Designing a nanobody against a DUF4232 domain-containing protein

A lone glutamate, following two glycines on an exposed loop, is the most distinctive feature of this site. It puts a negative charge beside strands whose surface is largely small and greasy, and a binder must deal with both. The target is a DUF4232 domain-containing protein from Saccharopolyspora, and the sequence used may be only one domain of it. The binder is a nanobody, a single antibody domain that meets its target mainly through three loops, CDR1 to CDR3.

Every structure and every outcome described here comes from computation, not from an experiment.

Target sequence: MTTKFRRIAAATAVAGAAFGITALTAGPAVANPSDALCTSDDVNVTVTKDPEHAAGHEAFLVDYTAASPTTNCKLQGVPAGVSFHGGEAPIPGVTVNPESSPAAPVNLTASKPAFSRFVQQTGAPANPTVPASVEFDLENGHVAAVWPAGESIKGDVLTATPIAQR
Starting nanobody: QVQLQESGGGLVQAGGSLRLSCAASGRTFGGYSMAWFRQTPGKEREFVAAIEWYDDRPLYADSVKGRLTISRGNAKNTVSLQMNVLKPDDTAVYYCAALGRESGRPFSYWGQGTQVTVSS

Here is the predicted structure of the unmutated complex.
């Protein structure tokens, strides 16, 4: 009998302390860093020739890697406003169309890189152009990358794929 | 706010070697992918070589592979282009450039250029 009443009294004391502490520390709703959109400063962008491709097409792999060990931000959507440059000026007459596939947002962290692709047909018209760089928009940033050396844009239309988890 | 200064250009005989250097100054501390471009009159600048800032991975145009070597200095504010087995076709103004985030101009920072002339 006495042991049960002692436990009830101890439980009452614990409940009282929990109320005070919980109410005081609940004020700061710390945003989950993974809900913030990546900015230009959060992301390293690298473009390479993709060794995997469908017949009649070739692709360039766009890798998104964390700029720091503590990067934790959201990437989503498709590269937009894509422009290729041979030097200072944009290469004219090249259009990059977004693929209309649905895509979920991904988290960019040091251990979780992301990717997208630029895709072109291999049998395109005979005026290939070799860019030095590419630039494009993310949802919350503008990025650029060195183009893979010696690789050509072989037409006037490419397709950009949605950003996906690696 | 980065300034780039090339040096090391000049006249060299075919088969010879030359080393170009690019010094970065201003607020470039540790942060830029850098490249060498070259230009002959009447043509757009041609990519020669690049070096990634965070892993120092080099990239080369096919026309220069095996002959030209890009490297970064110990303090990471200098990039060099070692050019070996030079050919008359390597005659050009060589520019150092740095990748930025300016829309419409991804290589946003450029040096003044240094002339390389390869005599036959």

Residues are numbered sequentially along each chain as shown, not by an antibody scheme. The glutamate is the target's Glu88. In the starting model it faces two binder arginines, Arg45 in the framework and Arg105 in CDR3, and forms a salt bridge with each. A second acidic spot, target Asp41, pairs with binder Arg101. Between them lies a smoother patch: binder Phe107 and framework residues Phe37 and Phe47 rest on target Ala132, while binder Leu99 covers target Ala144 and Ala145. Binder Pro106 sits against target His85, Ser133 and Glu135, and the backbone of its neighbor Gly104 hydrogen-bonds to Glu135.

Start with that proline, near the tip of CDR3. The first design carries the mutation P106L, replacing a compact ring that touches target His85, Ser133 and Glu135 with a longer, freely rotating side chain. Does the P106L variant retain less predicted affinity for the target than the running best, which is still the starting nanobody? Yes, it retains far less. The model no longer settles on a trustworthy placement for the binder, so there are no new contacts to read. Leucine's extra bulk may be hard to fit here. The starting nanobody stays the running best.

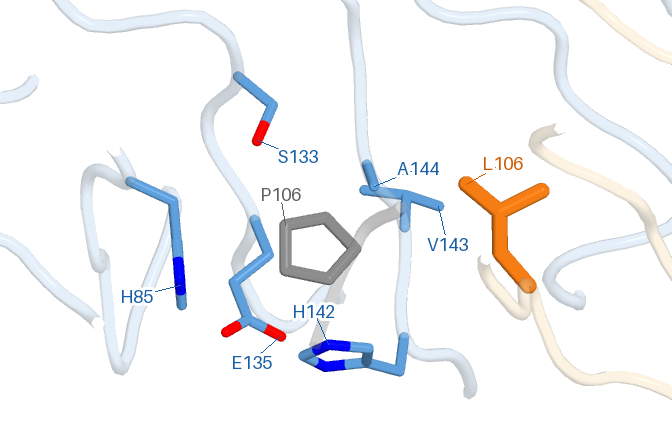
P106L, with the old side chain in gray, the new one in orange and the target's residues, including His85, Ser133 and Glu135, in blue. Only one of the repeated predictions is pictured each time, with dashes for its possible hydrogen bonds; the text counts only contacts that most of the models share.

What if the same proline gives way to no side chain at all? The next design carries P106G at the position facing target His85, Ser133 and Glu135. Could you describe how the P106G variant is predicted to fare against the target compared with the running best? It fares far better. The backbone of Gly106 now hydrogen-bonds to Glu135, binder Leu99 reaches target Ser133 and Val146, and the backbone of Phe107 pairs with that of target Gly87. Some contacts go: Arg45 loses its salt bridge with Glu88, Phe47 leaves Ala132 and Ser103 leaves His142. Glycine is smaller and more flexible than proline, which probably lets the loop settle closer. P106G is carried forward.

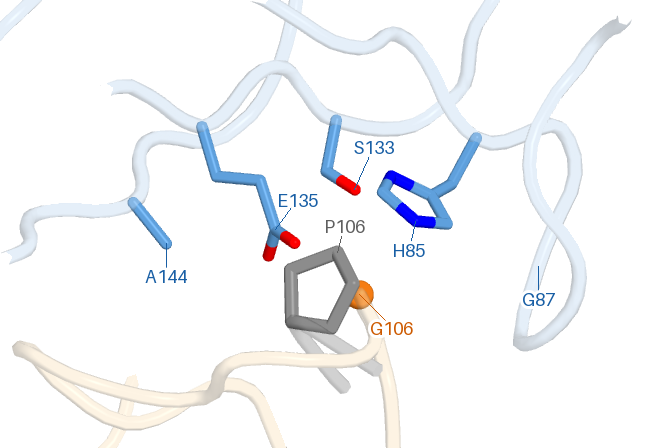
P106G beside target residues His85, Gly87, Ser133, Glu135 and Ala144.

Now move along CDR3 to Arg101, whose backbone pairs with that of target Ala144 in the running best. The mutation is R101F, an aromatic ring in place of a positive charge. We would like to know, if possible, whether the R101F variant should be considered a downgrade from the running best in predicted binding. Yes, a large downgrade. No dependable arrangement of the two proteins emerges, so the new ring's neighbors are unknown. A likely reason is the lost positive charge, since target Asp41 is close to this part of the loop. The running best is unchanged.

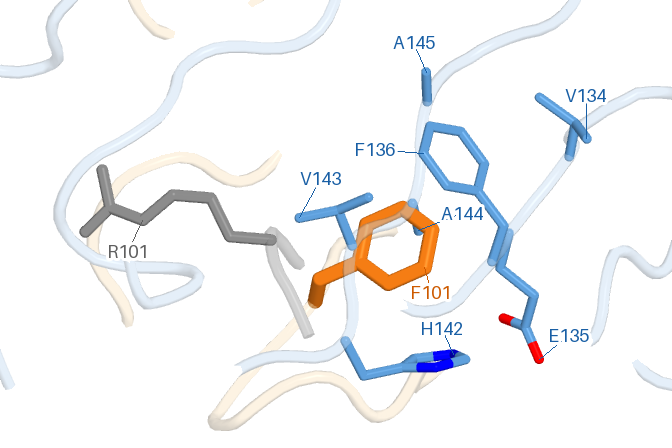
R101F, laid onto the earlier design's pose, near target residues Glu135, His142, Val143, Ala144 and Ala145.

CDR2 offers a different kind of position. Binder Tyr54 lies against target Asn44 and hydrogen-bonds to target Thr46, and the mutation Y54T trades its large ring for a small polar side chain. Tighter or looser predicted binding after Y54T? Neither, really. Thr54 still rests on Asn44, although the hydrogen bond to Thr46 is gone. That bond apparently contributes little to the prediction. With nothing gained, the design is set aside.

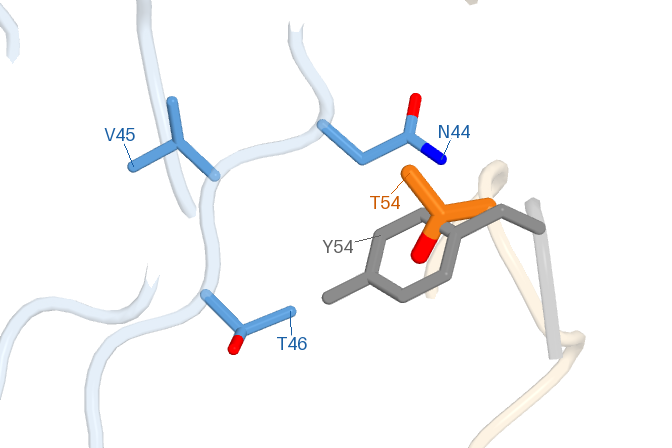
Y54T in CDR2, with target residues Asn44, Val45 and Thr46.

Back to position 106, where the running best has glycine with its backbone hydrogen-bonded to target Glu135. The mutation G106A adds a single methyl group. So if one introduces G106A, does predicted binding go down? Yes, it drops a long way. Ala106 keeps the backbone hydrogen bond to Glu135 and even touches His85, and the backbone of Gly104 gains a hydrogen bond to His142. Yet Leu99 no longer reaches Ser133, and the backbone pairing between Phe107 and target Gly87 disappears. Even a methyl group may be too much here. Glycine stays.

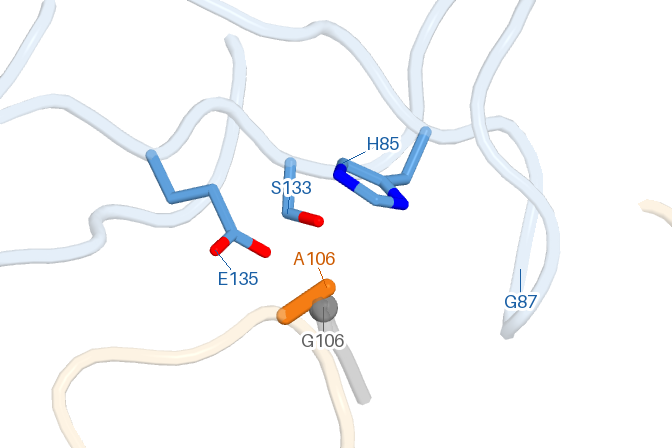
G106A beside target residues His85, Gly87, Ser133 and Glu135.

Next door is Phe107, which covers target Gly87, Ala132 and Ser133 while its backbone pairs with that of Gly87. The mutation F107N swaps the aromatic ring for a short, polar amide. Does the F107N variant retain less predicted affinity than the running best? Yes, far less. The modelling gives no binding arrangement worth trusting, so the asparagine cannot be assigned any contacts. Phenylalanine offers a broad nonpolar face to a surface that includes an alanine, and asparagine probably cannot replace it. The running best is kept.

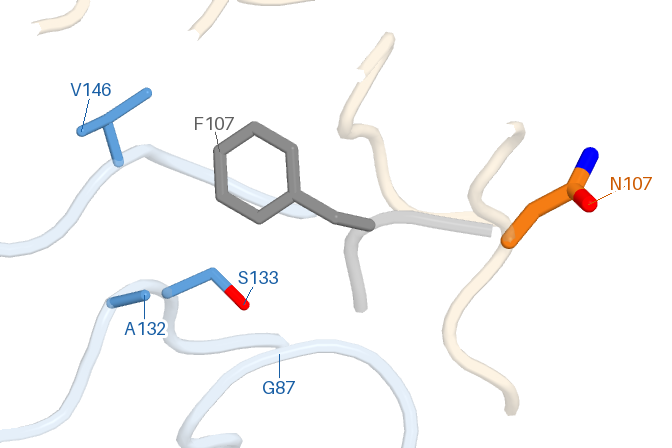
F107N, laid onto the earlier design's pose, near target residues Gly87, Ala132, Ser133 and Val146.

Two residues before the glycine at 106 sits another glycine, Gly104, whose backbone hydrogen-bonds to target Glu135. The mutation G104L gives this bare stretch of CDR3 a greasy side chain. How, is the G104L variant predicted to fare against the running best? It fares better, by a clear margin though not a huge one. The hydrogen bond to Glu135 is no longer seen, and Leu104 lies against target His142 instead. The added nonpolar contact may more than repay the lost bond. G104L joins P106G in the running best.

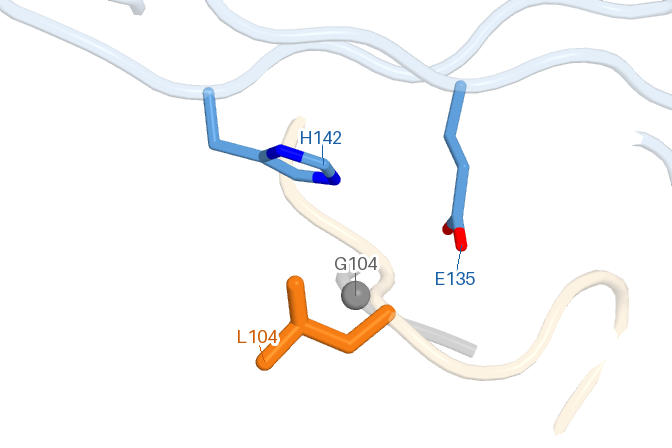
G104L beside target residues Glu135 and His142.

Arg101 comes up again, this time in the updated background. It forms a salt bridge with target Asp41, its side chain hydrogen-bonds to the backbone of Ser40, and its own backbone pairs with that of Ala144. The mutation is R101L, nonpolar but without a ring. Should the R101L variant be considered a downgrade from the running best in predicted binding? Yes, and a large one. Once more the model fails to commit to a placement. Leucine, like phenylalanine, cannot offer a positive charge to Asp41, which is the simplest reading of both results. Arginine remains.

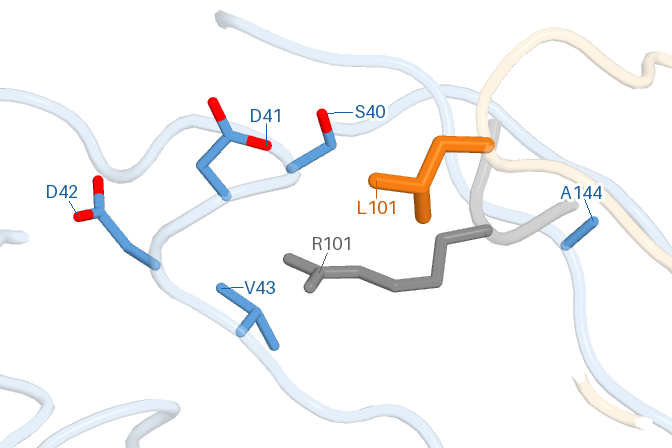
R101L, laid onto the earlier design's pose, near target residues Ser40, Asp41, Asp42, Val43 and Ala144.

In CDR2, binder Glu52 only grazes target Val45, Thr46 and Val146. The mutation E52L replaces its negative charge with a nonpolar side chain. Tighter or looser predicted binding after E52L? Neither, to any meaningful degree. Leu52 does make firmer contact with Val146, a sensible match of greasy with greasy, but the contact brings no visible benefit. The running best keeps its glutamate.

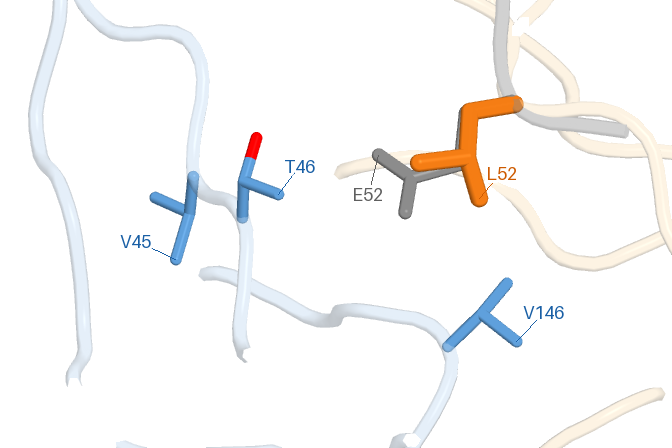
E52L in CDR2, with target residues Val45, Thr46 and Val146.

Tyr54 now touches only target Asn44. The mutation Y54I puts a branched, wholly nonpolar side chain in its place. If one introduces Y54I, does predicted binding go down? No, it holds steady. Ile54 rests on Asn44 just as the tyrosine did. Since neither the ring nor its hydroxyl seems to be needed, this edge of the interface looks undemanding. The mutation is not carried forward.

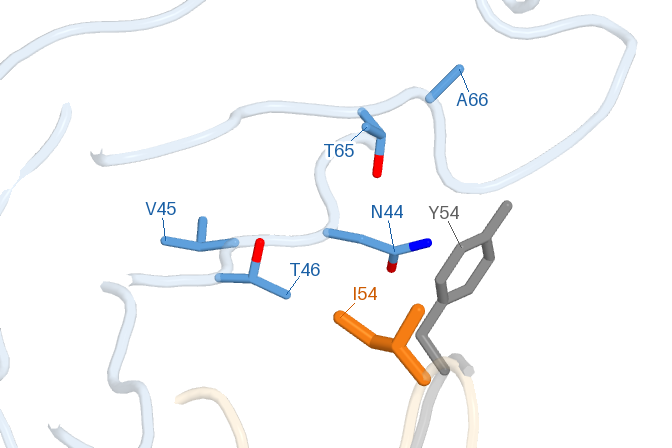
Y54I in CDR2, with target residues Asn44, Val45, Thr46, Thr65 and Ala66.

Would a longer amide do better than asparagine at 107? Phe107 still covers target Gly87, Ala132 and Ser133, with its backbone paired to Gly87, and the mutation is F107Q. Does the F107Q variant retain less predicted affinity than the running best? Yes, much less. No reliable pose comes out, so its contacts stay unknown. The extra length does not rescue the position, which suggests that the polar amide is a poor stand-in for an aromatic ring. Phenylalanine stays.

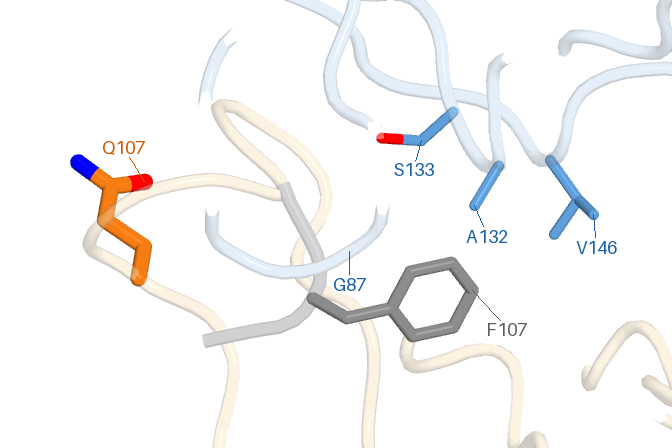
F107Q, laid onto the earlier design's pose, near target residues Gly87, Ala132, Ser133 and Val146.

Gly106 now makes only light contact with target His85, Gly87, Ser133 and Glu135. The mutation G106D adds a small side chain with a negative charge. How is the G106D variant predicted to fare against the running best? It fares far worse. The computed complex is too uncertain to show where the aspartate goes. It brings bulk to a place where even a methyl group was costly, and its charge would probably be unwelcome near Glu135. Glycine is retained.

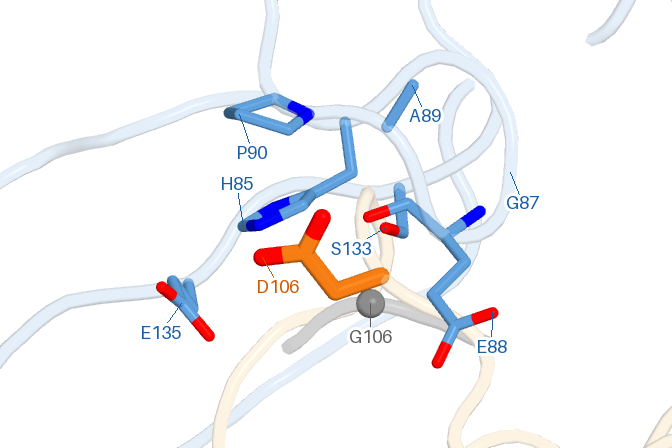
G106D, laid onto the earlier design's pose, near target residues His85, Gly87, Glu88, Ser133 and Glu135.

At the far side of CDR2, binder Arg57 lightly brushes target Thr46, Val47 and Thr48. The mutation R57G removes the entire side chain. Is the R57G variant a downgrade from the running best in predicted binding? Yes, a large one. Gly57 holds no lasting contact with the target. The size of the fall is surprising, because the arginine's own contacts were so slight, and they do not explain it. The running best keeps Arg57.

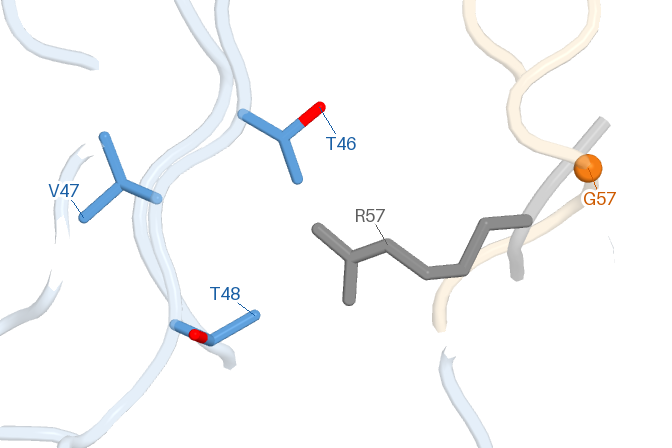
R57G in CDR2, with target residues Thr46, Val47 and Thr48.

Just past Phe107 sits Ser108, a small residue that skims target Glu88. The mutation S108Y puts a large aromatic side chain there. Tighter or looser predicted binding after S108Y? Looser, by a wide margin. The two partners are not placed with any confidence, so the tyrosine's surroundings cannot be described. Its size is the likeliest difficulty, next to a phenylalanine that already fills its own spot. Serine stays.

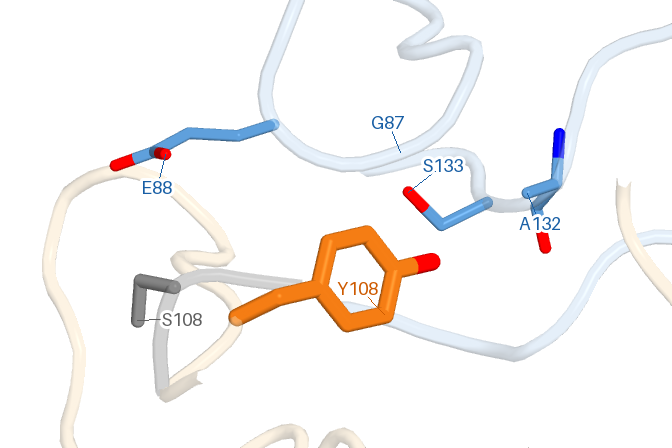
S108Y, laid onto the earlier design's pose, near target residues Gly87, Glu88, Ala132 and Ser133.

Now to the distinctive glutamate itself. Binder Arg105 holds a salt bridge with target Glu88, and the mutation R105Y exchanges that charge for a neutral ring. Does predicted binding go down? Yes, it drops sharply. The backbone of Tyr105 hydrogen-bonds to Glu135, but the salt bridge with Glu88 is lost. So are the bonds from Arg101 to Ser40 and Asp41, and Phe107 loses its contact with Gly87. Tyrosine cannot balance the glutamate's charge, which probably accounts for part of the fall. Arginine is kept.

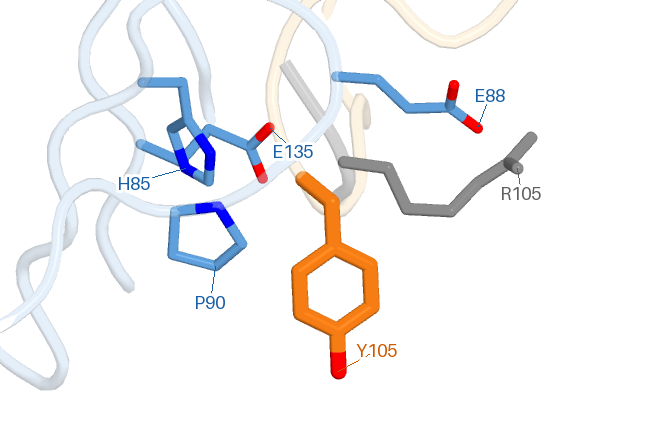
R105Y beside target residues His85, Glu88, Pro90 and Glu135.

Binder Leu59, at the end of CDR2, lightly touches target Val146, Trp147, Pro148 and Ala149. The mutation L59G strips that side chain away. Does the L59G variant retain less predicted affinity than the running best? No, it retains about the same. Gly59 only grazes Ala149. Elsewhere, Arg101 gives up its salt bridge with Asp41 and hydrogen-bonds to target Asn44 instead. Leu59's weak contacts seem to be worth little. The design is not taken forward.

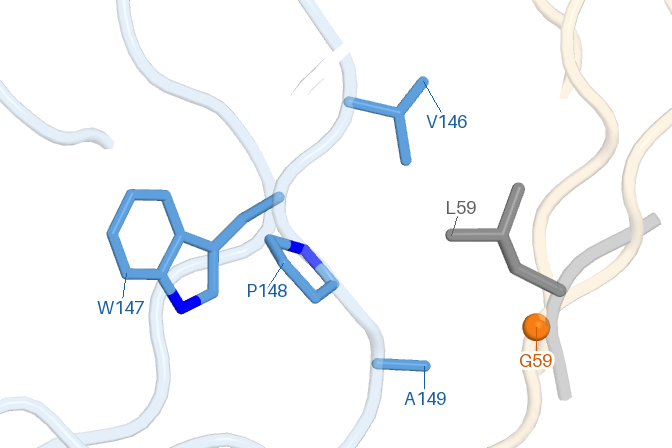
L59G in CDR2, with target residues Val146, Trp147, Pro148 and Ala149.

Tyr54, still resting on target Asn44, receives the mutation Y54S, which leaves one of the smallest polar side chains. How is the Y54S variant predicted to fare against the running best? It fares about equally. Ser54 keeps the contact with Asn44. Small or large, polar or greasy, the side chains tried here all give much the same result, so the position appears tolerant. Tyrosine remains.

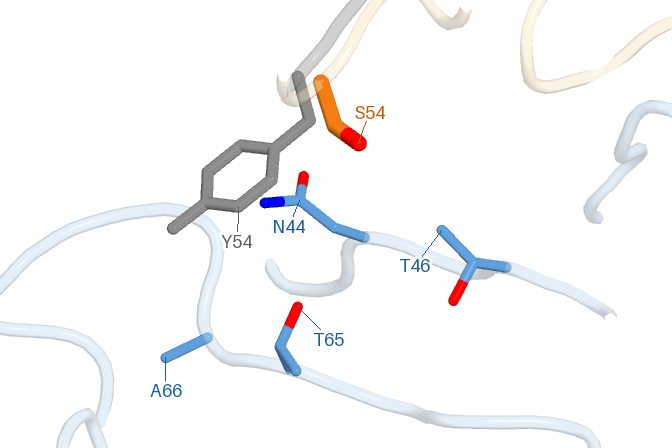
Y54S in CDR2, with target residues Asn44, Thr46, Thr65 and Ala66.

Finally, consider leucine at 106 again, now replacing glycine beside target His85, Gly87, Ser133 and Glu135. The mutation is G106L, in a background that already has Leu104. Is the G106L variant a downgrade from the running best in predicted binding? Yes, a severe one. As with leucine in the starting nanobody, the model offers no firm pose. Crowding is again the plainest explanation. Glycine stays at 106.

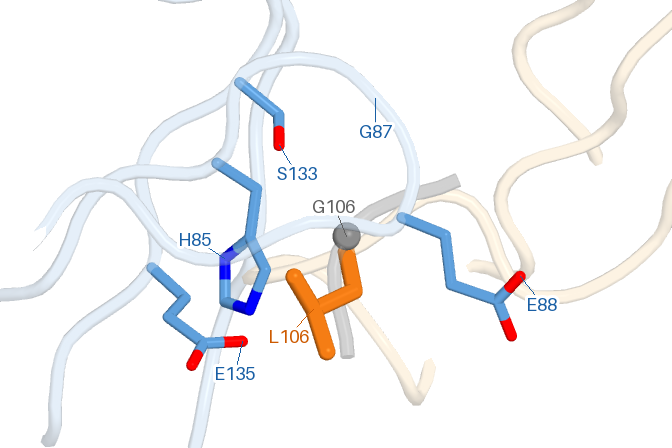
G106L, laid onto the earlier design's pose, near target residues His85, Gly87, Glu88, Ser133 and Glu135.

The overall best is therefore the nanobody carrying P106G and G104L, predicted to bind far better than the starting design.

Final nanobody: QVQLQESGGGLVQAGGSLRLSCAASGRTFGGYSMAWFRQTPGKEREFVAAIEWYDDRPLYADSVKGRLTISRGNAKNTVSLQMNVLKPDDTAVYYCAALGRESLRGFSYWGQGTQVTVSS

In its confident model, binder Arg105 pairs with target Glu88 and Arg101 with Asp41. Phe107 covers Gly87, Ala132 and Ser133, Leu99 spans Ser133 and Ala144 to Val146, and Leu104 lies on His142. One blemish remains: binder Glu102 hydrogen-bonds to Ser40 but sits near Asp41, which has the same charge. No mutation tested that position.

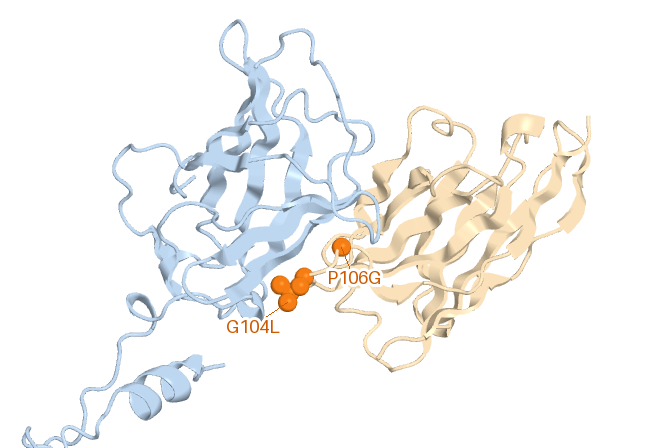
The whole final complex, with the target in pale blue, the binder in pale orange, and the side chains that differ from the start as orange spheres.

What does this target want from a binder? The predictions favor a CDR3 that carries most of the interface, with a different demand at each position. At 105 they favor arginine facing Glu88, and the neutral tyrosine does badly. At 101 they favor arginine near the acidic Asp41 over phenylalanine or leucine, although L59G shows that the exact salt bridge can shift without a predicted cost. At 107 they favor a broad aromatic side chain against Gly87, Ala132 and Ser133, and neither polar amide replaces it.

At 106 they favor glycine. Proline is workable but much weaker, while alanine, aspartate and leucine all do badly, so added side chains are best avoided there. Two positions earlier the preference reverses, and leucine at 104 does better than glycine, probably by covering His142. At 108 a small serine is favored over a bulky tyrosine.

CDR2 is mostly more forgiving. Positions 52, 54 and 59 accept the changes tried with little predicted effect, which makes them poor places to look for large gains but reasonable places to adjust other properties. Arg57 is the exception: the predictions favor keeping it, for reasons its contacts do not reveal.